The starting design is an 84-residue minibinder that lays its second strand along a strand of an MmpS family membrane protein from Streptomyces, with its first helix resting across the target's sheet. All structures and binding outcomes here are computed rather than measured.

Target sequence: MTIHDPHRPGEGMVTFRVTGQGVDDLTYAVQAPGDSGSEEQVTRPELPWFVVTEARGVGAMPMLTLTLDGPDAYAECEILTDGAPAVRGTVHGPAATAVFMARAAAS

Starting design: GELRISRIGGHFSASIFLGDDDDEPELGESHARPLDPEARIFLAERQRAIIDAVAKKLARKKRDPAALELVKEKLRRFFDRLLQ

The predicted pose of the binder on its target:
Amino acid sequence: MTIHDPHRPGEGMVTFRVTGQGVDDLTYAVQAPGDSGSEEQVTRPELPWFVVTEARGVGAMPMLTLTLDGPDAYAECEILTDGAPAVRGTVHGPAATAVFMARAAAS
Amino acid sequence: GELRISRIGGHFSASIFLGDDDDEPELGESHARPLDPEARIFLAERQRAIIDAVAKKLARKKRDPAALELVKEKLRRFFDRLLQ
């Protein structure tokens, strides 16, 4: 793979994106939880927040988990794979917990 | 709480929403028809990971251990019903 190539099948890019207010904590991962993969946790992210990471390994599935805190807390969340929306949703509530996940389309 | 399952472009997606000390999860508006076999496999493979992810976030909020186990059991029963 050259550095200027778009992503190849099986080695795509995943973007996690969160907007809104009152996100207490979020965790994102691109590897299957059953594998010895890793997850990254961000406490009280400044919003809007996003990260771009690589989807590695067979069977990898993007997952975003977050909690809200505060009376007017809400979040709009997206997971994009190769620049295209794979998950889009919102969550509201002073103490809500949400999980968003997607399975990459077979290539 | 509720569970939504949808397809956006070429991806299956699912989201689960739980409020503070929420009741049982429910299927959202995108579950109006039976799950196709691919969606069933996706959820069955991810069931444990979803439950563990929710539990980890709730534990960080210093929830009572008994309440945490109750939420985990509610999620397990929800997946049992969904995947029948």

The backbones of binder Phe12, Ala14, Ile16 and Leu18 pair with target Arg103, Met101, Val99 and Thr97. Every change below is made in the binder, starting from the best design so far, called the parent sequence.

Binder Ser15 rests on target Phe100, Asp20 grazes target Ala95, and Lys57 contacts target Asp25, Thr27, Thr65, Thr67 and Thr97. Tighter or looser binding after Ser15→Leu/Asp20→Met/Lys57→Arg?

Prediction: Neither, really, so the parent sequence stays. The binder shifts: Leu15 keeps target Phe100, Met20 has no steady partner, and Arg57 makes its salt bridge with target Glu39 instead of Asp25. Gains and losses may cancel.

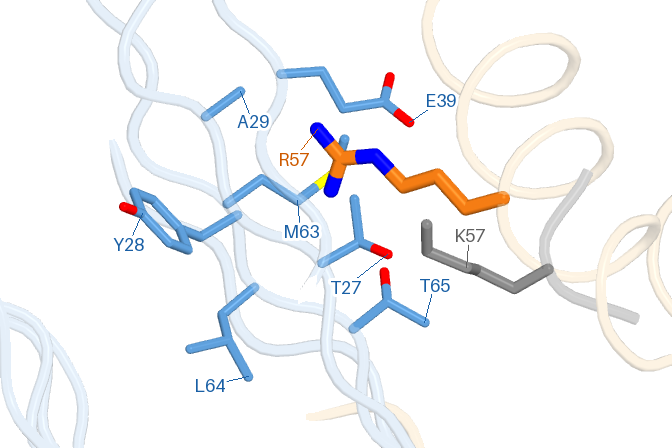
Lys57→Arg near target Thr27 and Glu39, with the old binder overlaid on the new pose (old side chain gray, new orange, target residues blue). In every panel, a dashed line is a polar contact in that particular model; some don't hold up in repeat predictions, and the text doesn't count them.

Besides Ser15 on target Phe100, the binder has Val54 brushing target Val99 and Arg60 salt-bridging target Asp24 and Asp25. What would you expect from Ser15→Arg/Val54→Leu/Arg60→Pro?

Prediction: Probably weaker binding, with no reliable pose. Proline cannot form those bridges and may distort the helix, though its effect is not isolated.

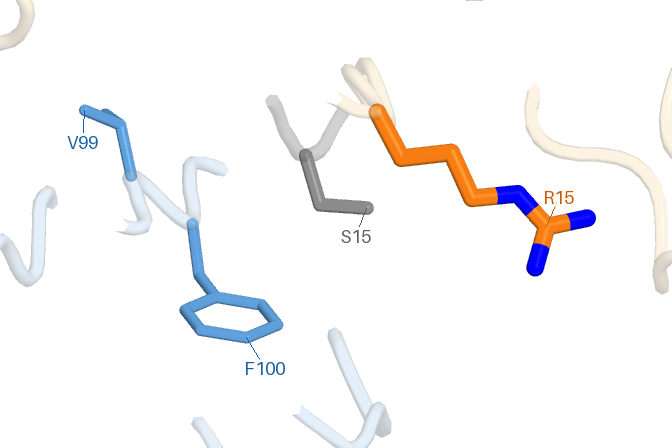
Ser15→Arg near target Val99 and Phe100, overlaid on the earlier pose.

Binder Ser13 sits against target Val87. Does Ser13→Leu retain, exceed or fall short of the parent sequence's binding?

Prediction: It falls short, and its placement is uncertain. Leucine may be too bulky beside the paired strands.

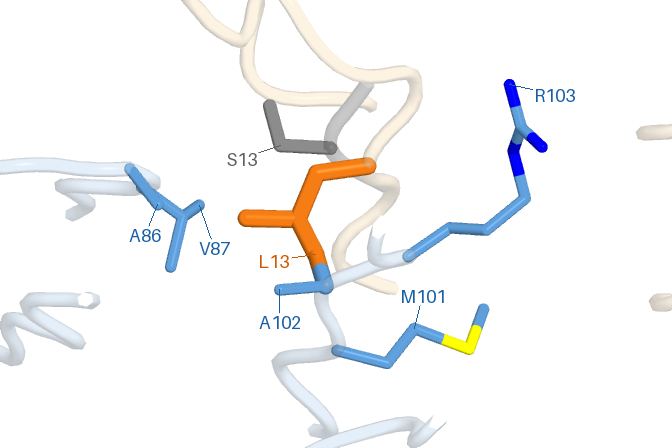
Ser13→Leu near target Val87 and Ala102.

Binder Phe12 holds target Arg103 through its backbone. What is the net effect of Phe12→Leu?

Prediction: A gain in binding, and the change is carried forward. The backbone bond persists. Binder Ser13, Asp20 and Ala53 gain contacts with target Ala102, Pro94 and Thr65, respectively, while binder His11 loses a hydrogen bond to target Arg103. A smaller hydrophobic side chain may let the binder settle better.

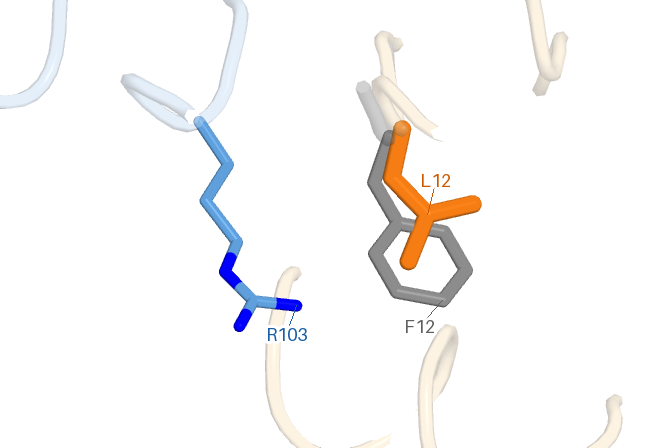
Phe12→Leu beside target Arg103.

Binder His11 touches target Thr81 and Ala86, Leu18 pairs with target Thr97, and Lys61 reaches target Thr67 and Ala95. Could His11→Tyr/Leu18→Gln/Lys61→Val weaken the interaction?

Prediction: Yes, greatly, and no dependable pose emerges. A polar residue at position 18 may be costly, but any of the changes could contribute.

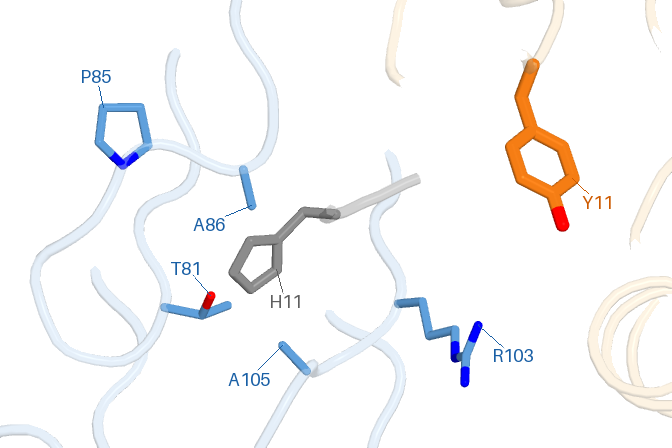
His11→Tyr near target Thr81 and Ala86, overlaid on the earlier pose.

Binder loop residue Asp20 meets target Pro94. On the helix, Phe42 covers target Met101, Ala102 and Arg103, and Ala53 touches target Thr65. Can Asp20→Phe/Phe42→Glu/Ala53→Thr out-bind the parent sequence?

Prediction: No, it falls far short, without a convincing pose. Replacing the well-packed ring at position 42 with a charge is one plausible cause.

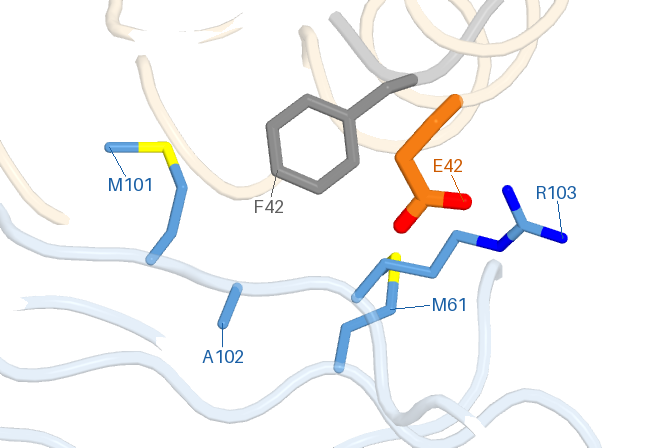
Phe42→Glu near target Met61, Met101 and Arg103, overlaid on the earlier pose.

Lys56 on the binder's helix forms a salt bridge with target Glu39. Tighter or looser after Lys56→Arg?

Prediction: Neither, really, and lysine stays. Arginine keeps the bridge, presumably because either positive side chain serves, though binder Asp20 slips off target Pro94.

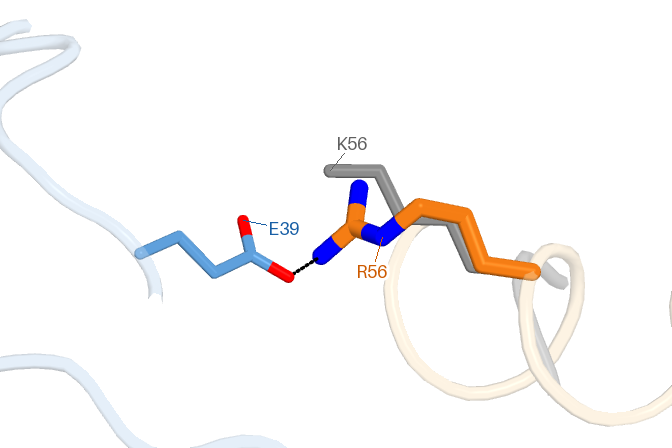
Lys56→Arg beside target Glu39.

Binder Leu12 pairs with target Arg103, while Ala14 both pairs with and nestles against target Met101. What would you expect Leu12→Pro/Ala14→Gln to do to binding?

Prediction: Probably weaken it severely, leaving no clear pose. Proline lacks the backbone NH used in strand pairing, and glutamine may crowd target Met101.

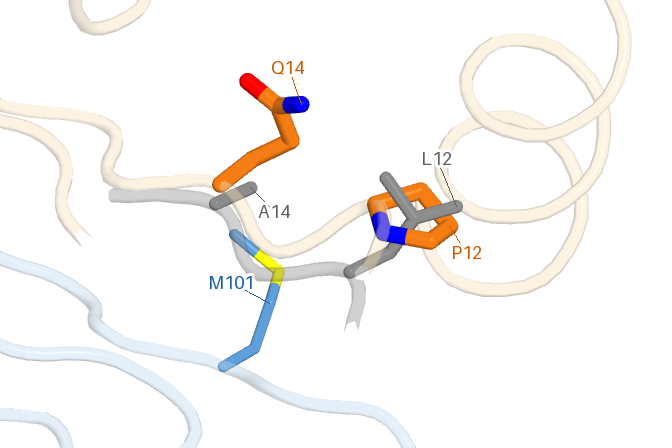
Leu12→Pro and Ala14→Gln with target Met101.

Binder Ala14 lies against target Met101, Glu45 skims target Met61, and Lys56 bridges to target Glu39. Does Ala14→Arg/Glu45→Arg/Lys56→Arg match, exceed or trail the parent sequence?

Prediction: It trails badly and cannot be placed reliably. Arg56 is tolerated alone, so suspicion falls on bulk at position 14 or charge reversal at 45.

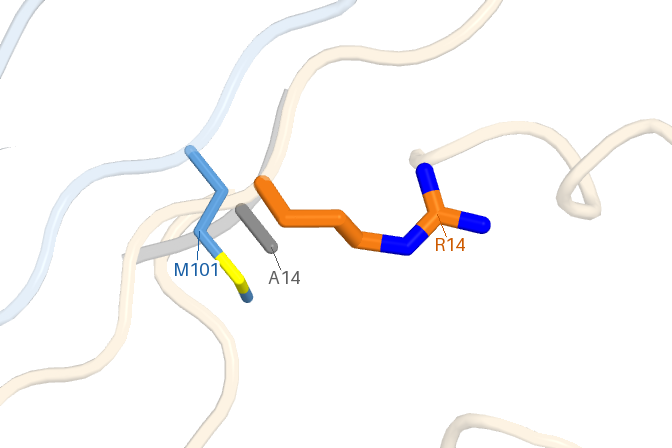
Ala14→Arg beside target Met101.

Glu38 on the binder's helix now only grazes target Arg103. What is the net effect of Glu38→Met?

Prediction: A large loss in binding, with no trustworthy pose. So light a contact does not explain this, although longer-range charge attraction may matter.

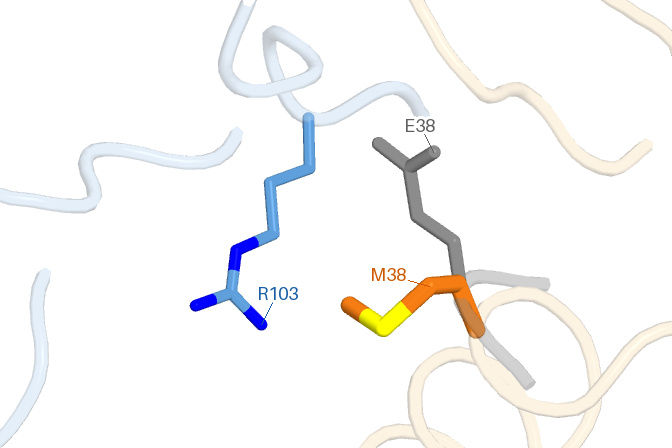
Glu38→Met beside target Arg103.

Binder Leu18 shares a backbone hydrogen bond with target Thr97. Could Leu18→Glu weaken the interaction?

Prediction: Yes, sharply, and the pose becomes uncertain. Together with the earlier glutamine mutant, this suggests that this end of the strand needs a hydrophobic side chain.

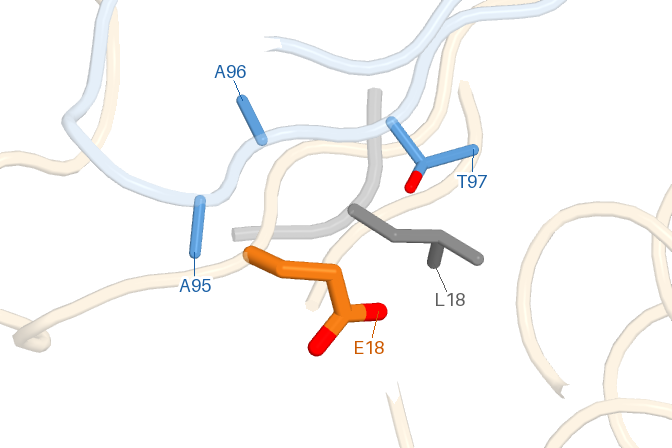
Leu18→Glu near target Ala95, Ala96 and Thr97.

Lys61, late in the binder's helix, leans on target Thr67 and hydrogen-bonds to the backbone of target Ala95. Can Lys61→Ala out-bind the parent sequence?

Prediction: Yes, and it is kept. Alanine has no steady contact, and binder Lys56 loses its bridge. However, binder Gly10 and Glu38 gain hydrogen bonds to the target backbone at Ala105 and Ala106, and binder His11 meets target Arg103. Removing the long side chain may let the far end seat better.

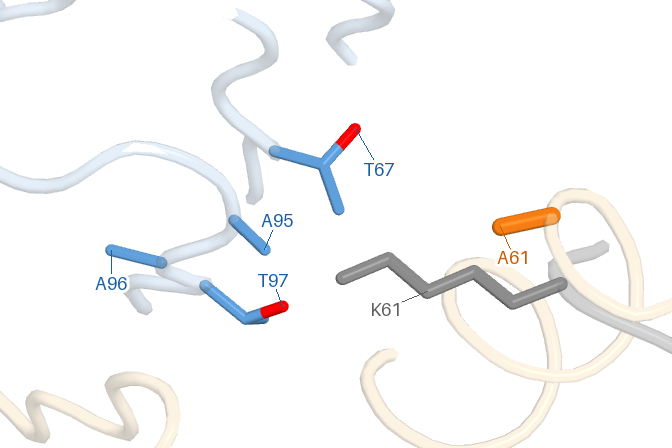
Lys61→Ala near target Thr67 and Ala95.

Binder Lys57 bridges to target Asp25, hydrogen-bonds to target Thr27 and lies across target Leu26, Thr65 and Thr67. Tighter or looser after Lys57→Ala?

Prediction: Much looser. Alanine scarcely reaches this patch, and binder His11 and Glu38 lose their recent gains. Despite new contacts elsewhere, the helix seems to have lost an anchor.

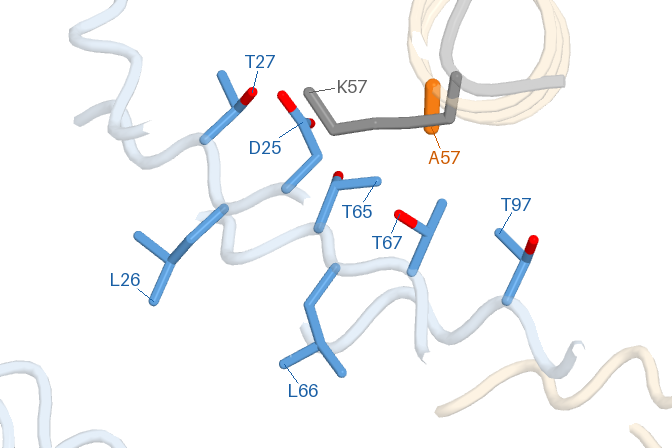
Lys57→Ala near target Asp25, Thr27, Thr65 and Thr67.

In the parent sequence, Lys57 still holds that patch, Asp20 has no steady partner, and Leu58 brushes target Thr97. What would you expect from Asp20→Pro/Lys57→Ala/Leu58→Arg?

Prediction: Probably stronger binding, and all three changes are kept. Binder Arg58 hydrogen-bonds to target Thr97 and the backbone of target Ala95, binder Val54 settles on target Val99, and binder Pro20 and Ala57 make only light contact. Since Ala57 alone hurts, its companions apparently compensate, perhaps through a new arginine anchor, a stiffer loop, or both.

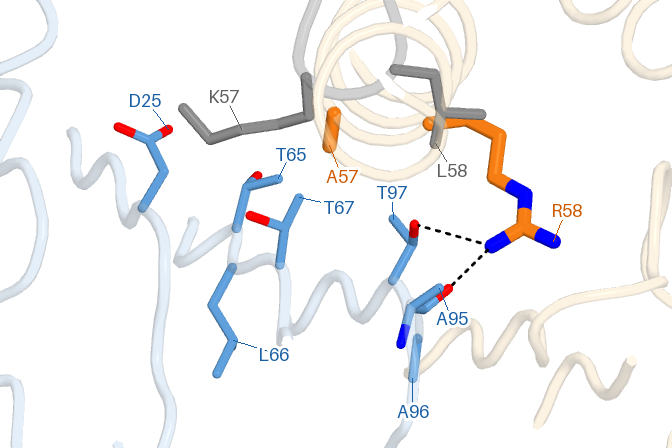
Lys57→Ala and Leu58→Arg near target Asp25, Ala95 and Thr97.

Ser6 on the binder's first strand has no lasting contact, while Arg60 bridges to target Asp25. Does Ser6→Glu/Arg60→Lys retain, exceed or fall short of the parent sequence's binding?

Prediction: It exceeds it and becomes the parent sequence. Lys60 keeps the bridge and also presses against target Asp25, Glu6 grazes target Arg88, and binder Glu38 gains a hydrogen bond to target Ser107. Closer packing or added charge attraction could be responsible.

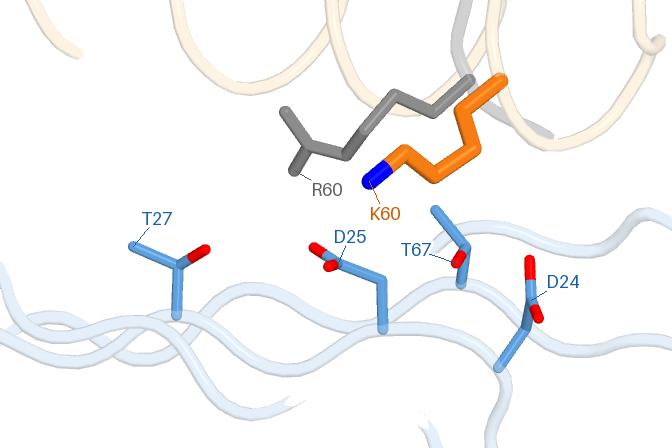
Arg60→Lys near target Asp24 and Asp25.

Binder Ala53 only just reaches target Met63 and Thr65. What is the net effect of Ala53→Leu?

Prediction: A loss in binding. Leucine rests on target Met63 and binder Lys56 regains its bridge, so the contacts do not explain the loss. The helix may fit best with a small residue here.

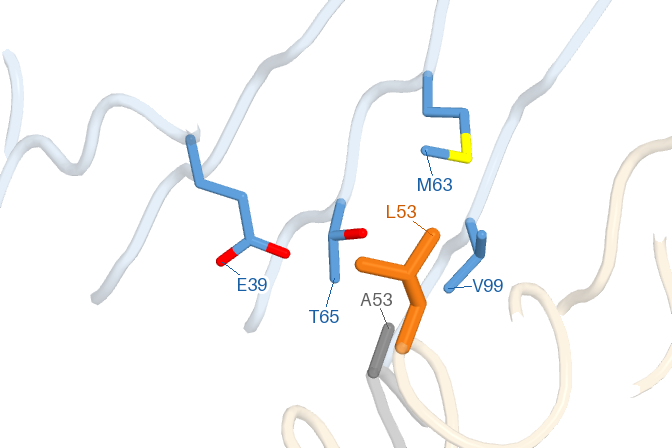
Ala53→Leu near target Met63 and Thr65.

Binder Leu12 still pairs with target Arg103. Could Leu12→Tyr weaken the interaction?

Prediction: Yes, it likely does. Tyrosine keeps the pairing and touches target Ala105, but binder His11 loses its packing against target Thr81, and binder Glu38 its bond to target Ser107. As with phenylalanine, a ring seems to seat the strand less well than leucine.

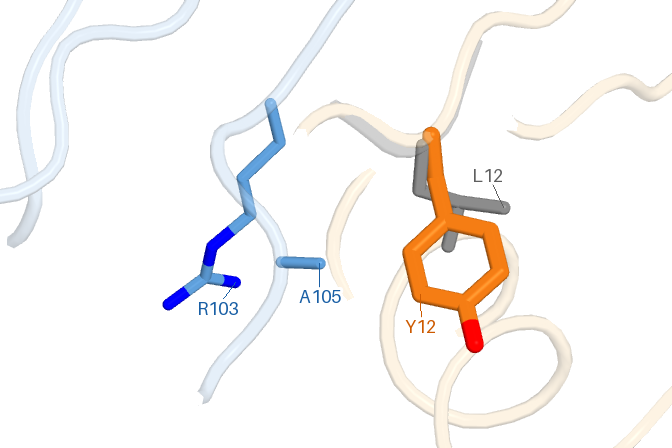
Leu12→Tyr near target Arg103 and Ala105.

Binder Ile8 touches target Pro85, Phe42 covers target Met61 and Met101 through Arg103, and Ala57 meets target Thr97. Can Ile8→Phe/Phe42→Gly/Ala57→Lys out-bind the parent sequence?

Prediction: No, it falls far short. In a shifted pose, Phe8 spreads over target Pro85 through Arg88 and Lys57 bridges to target Asp25, but Gly42 makes little contact and binder Gly10 loses its backbone bond. Losing the ring at position 42 may outweigh the gains.

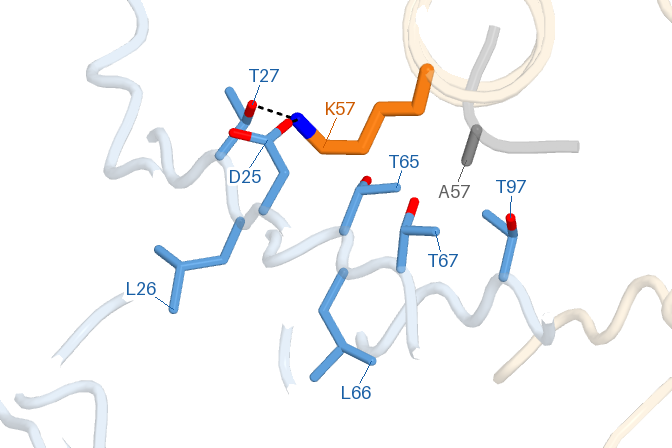
Ala57→Lys near target Asp25, Thr27 and Thr65.

Binder His11 contacts target Thr81, Ala86 and Arg103, Leu12 pairs with target Arg103, and Glu38 hydrogen-bonds to target Ala106 and Ser107. Tighter or looser after His11→Trp/Leu12→Asp/Glu38→Tyr?

Prediction: Much looser. Trp11 touches more of the target and Asp12 keeps the pairing, but Tyr38 merely rests on target Ala106. The lost glutamate may matter, as the methionine mutant suggests, though these changes cannot be separated.

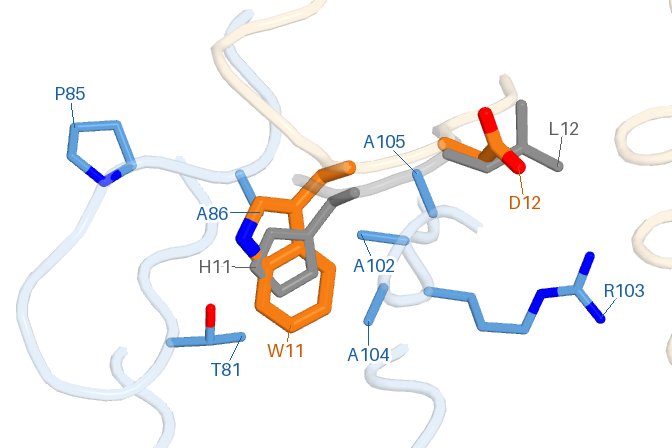
His11→Trp and Leu12→Asp near target Thr81, Arg103 and Ala105.

The best design carries Ser6→Glu/Phe12→Leu/Asp20→Pro/Lys57→Ala/Leu58→Arg/Arg60→Lys/Lys61→Ala. It is predicted to bind far better than the start, with a confidently modelled interface.

Final design: GELRIERIGGHLSASIFLGPDDDEPELGESHARPLDPEARIFLAERQRAIIDAVAKARAKAKRDPAALELVKEKLRRFFDRLLQ

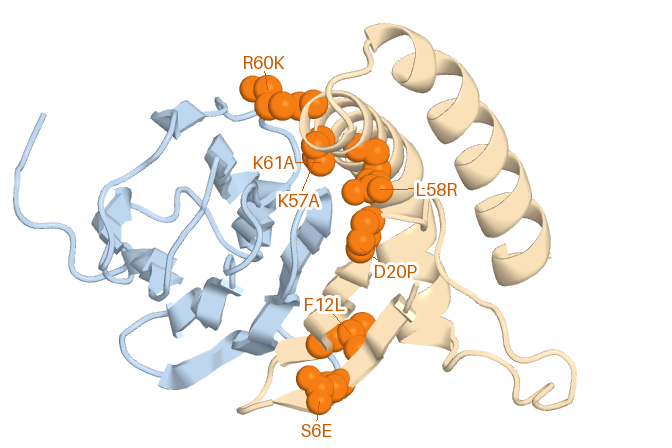
The final complex, with the target pale blue, the binder pale orange and side chains that differ from the start as orange spheres.

The predictions favor a binder strand whose positions 12, 14, 16 and 18 pair with the target backbone from Arg103 to Thr97, with leucine at 12 and 18 and small residues at 13 and probably 14. On the helix, they favor glutamate at 38 near the target's tail, probably phenylalanine at 42 over target Met61 and Met101, and alanine at 53 and 61. They also favor positive side chains late in the helix: Lys60 beside target Asp25, and Arg58 reaching target Ala95 and Thr97, modelled together with binder Pro20 and Ala57.

They disfavor rings at binder position 12, bulk at 13 or 53, a negative charge at 18, replacing Glu38, and removing Lys57 without compensation. Proline within the paired strand or helix also looks risky, though it appears only alongside other changes.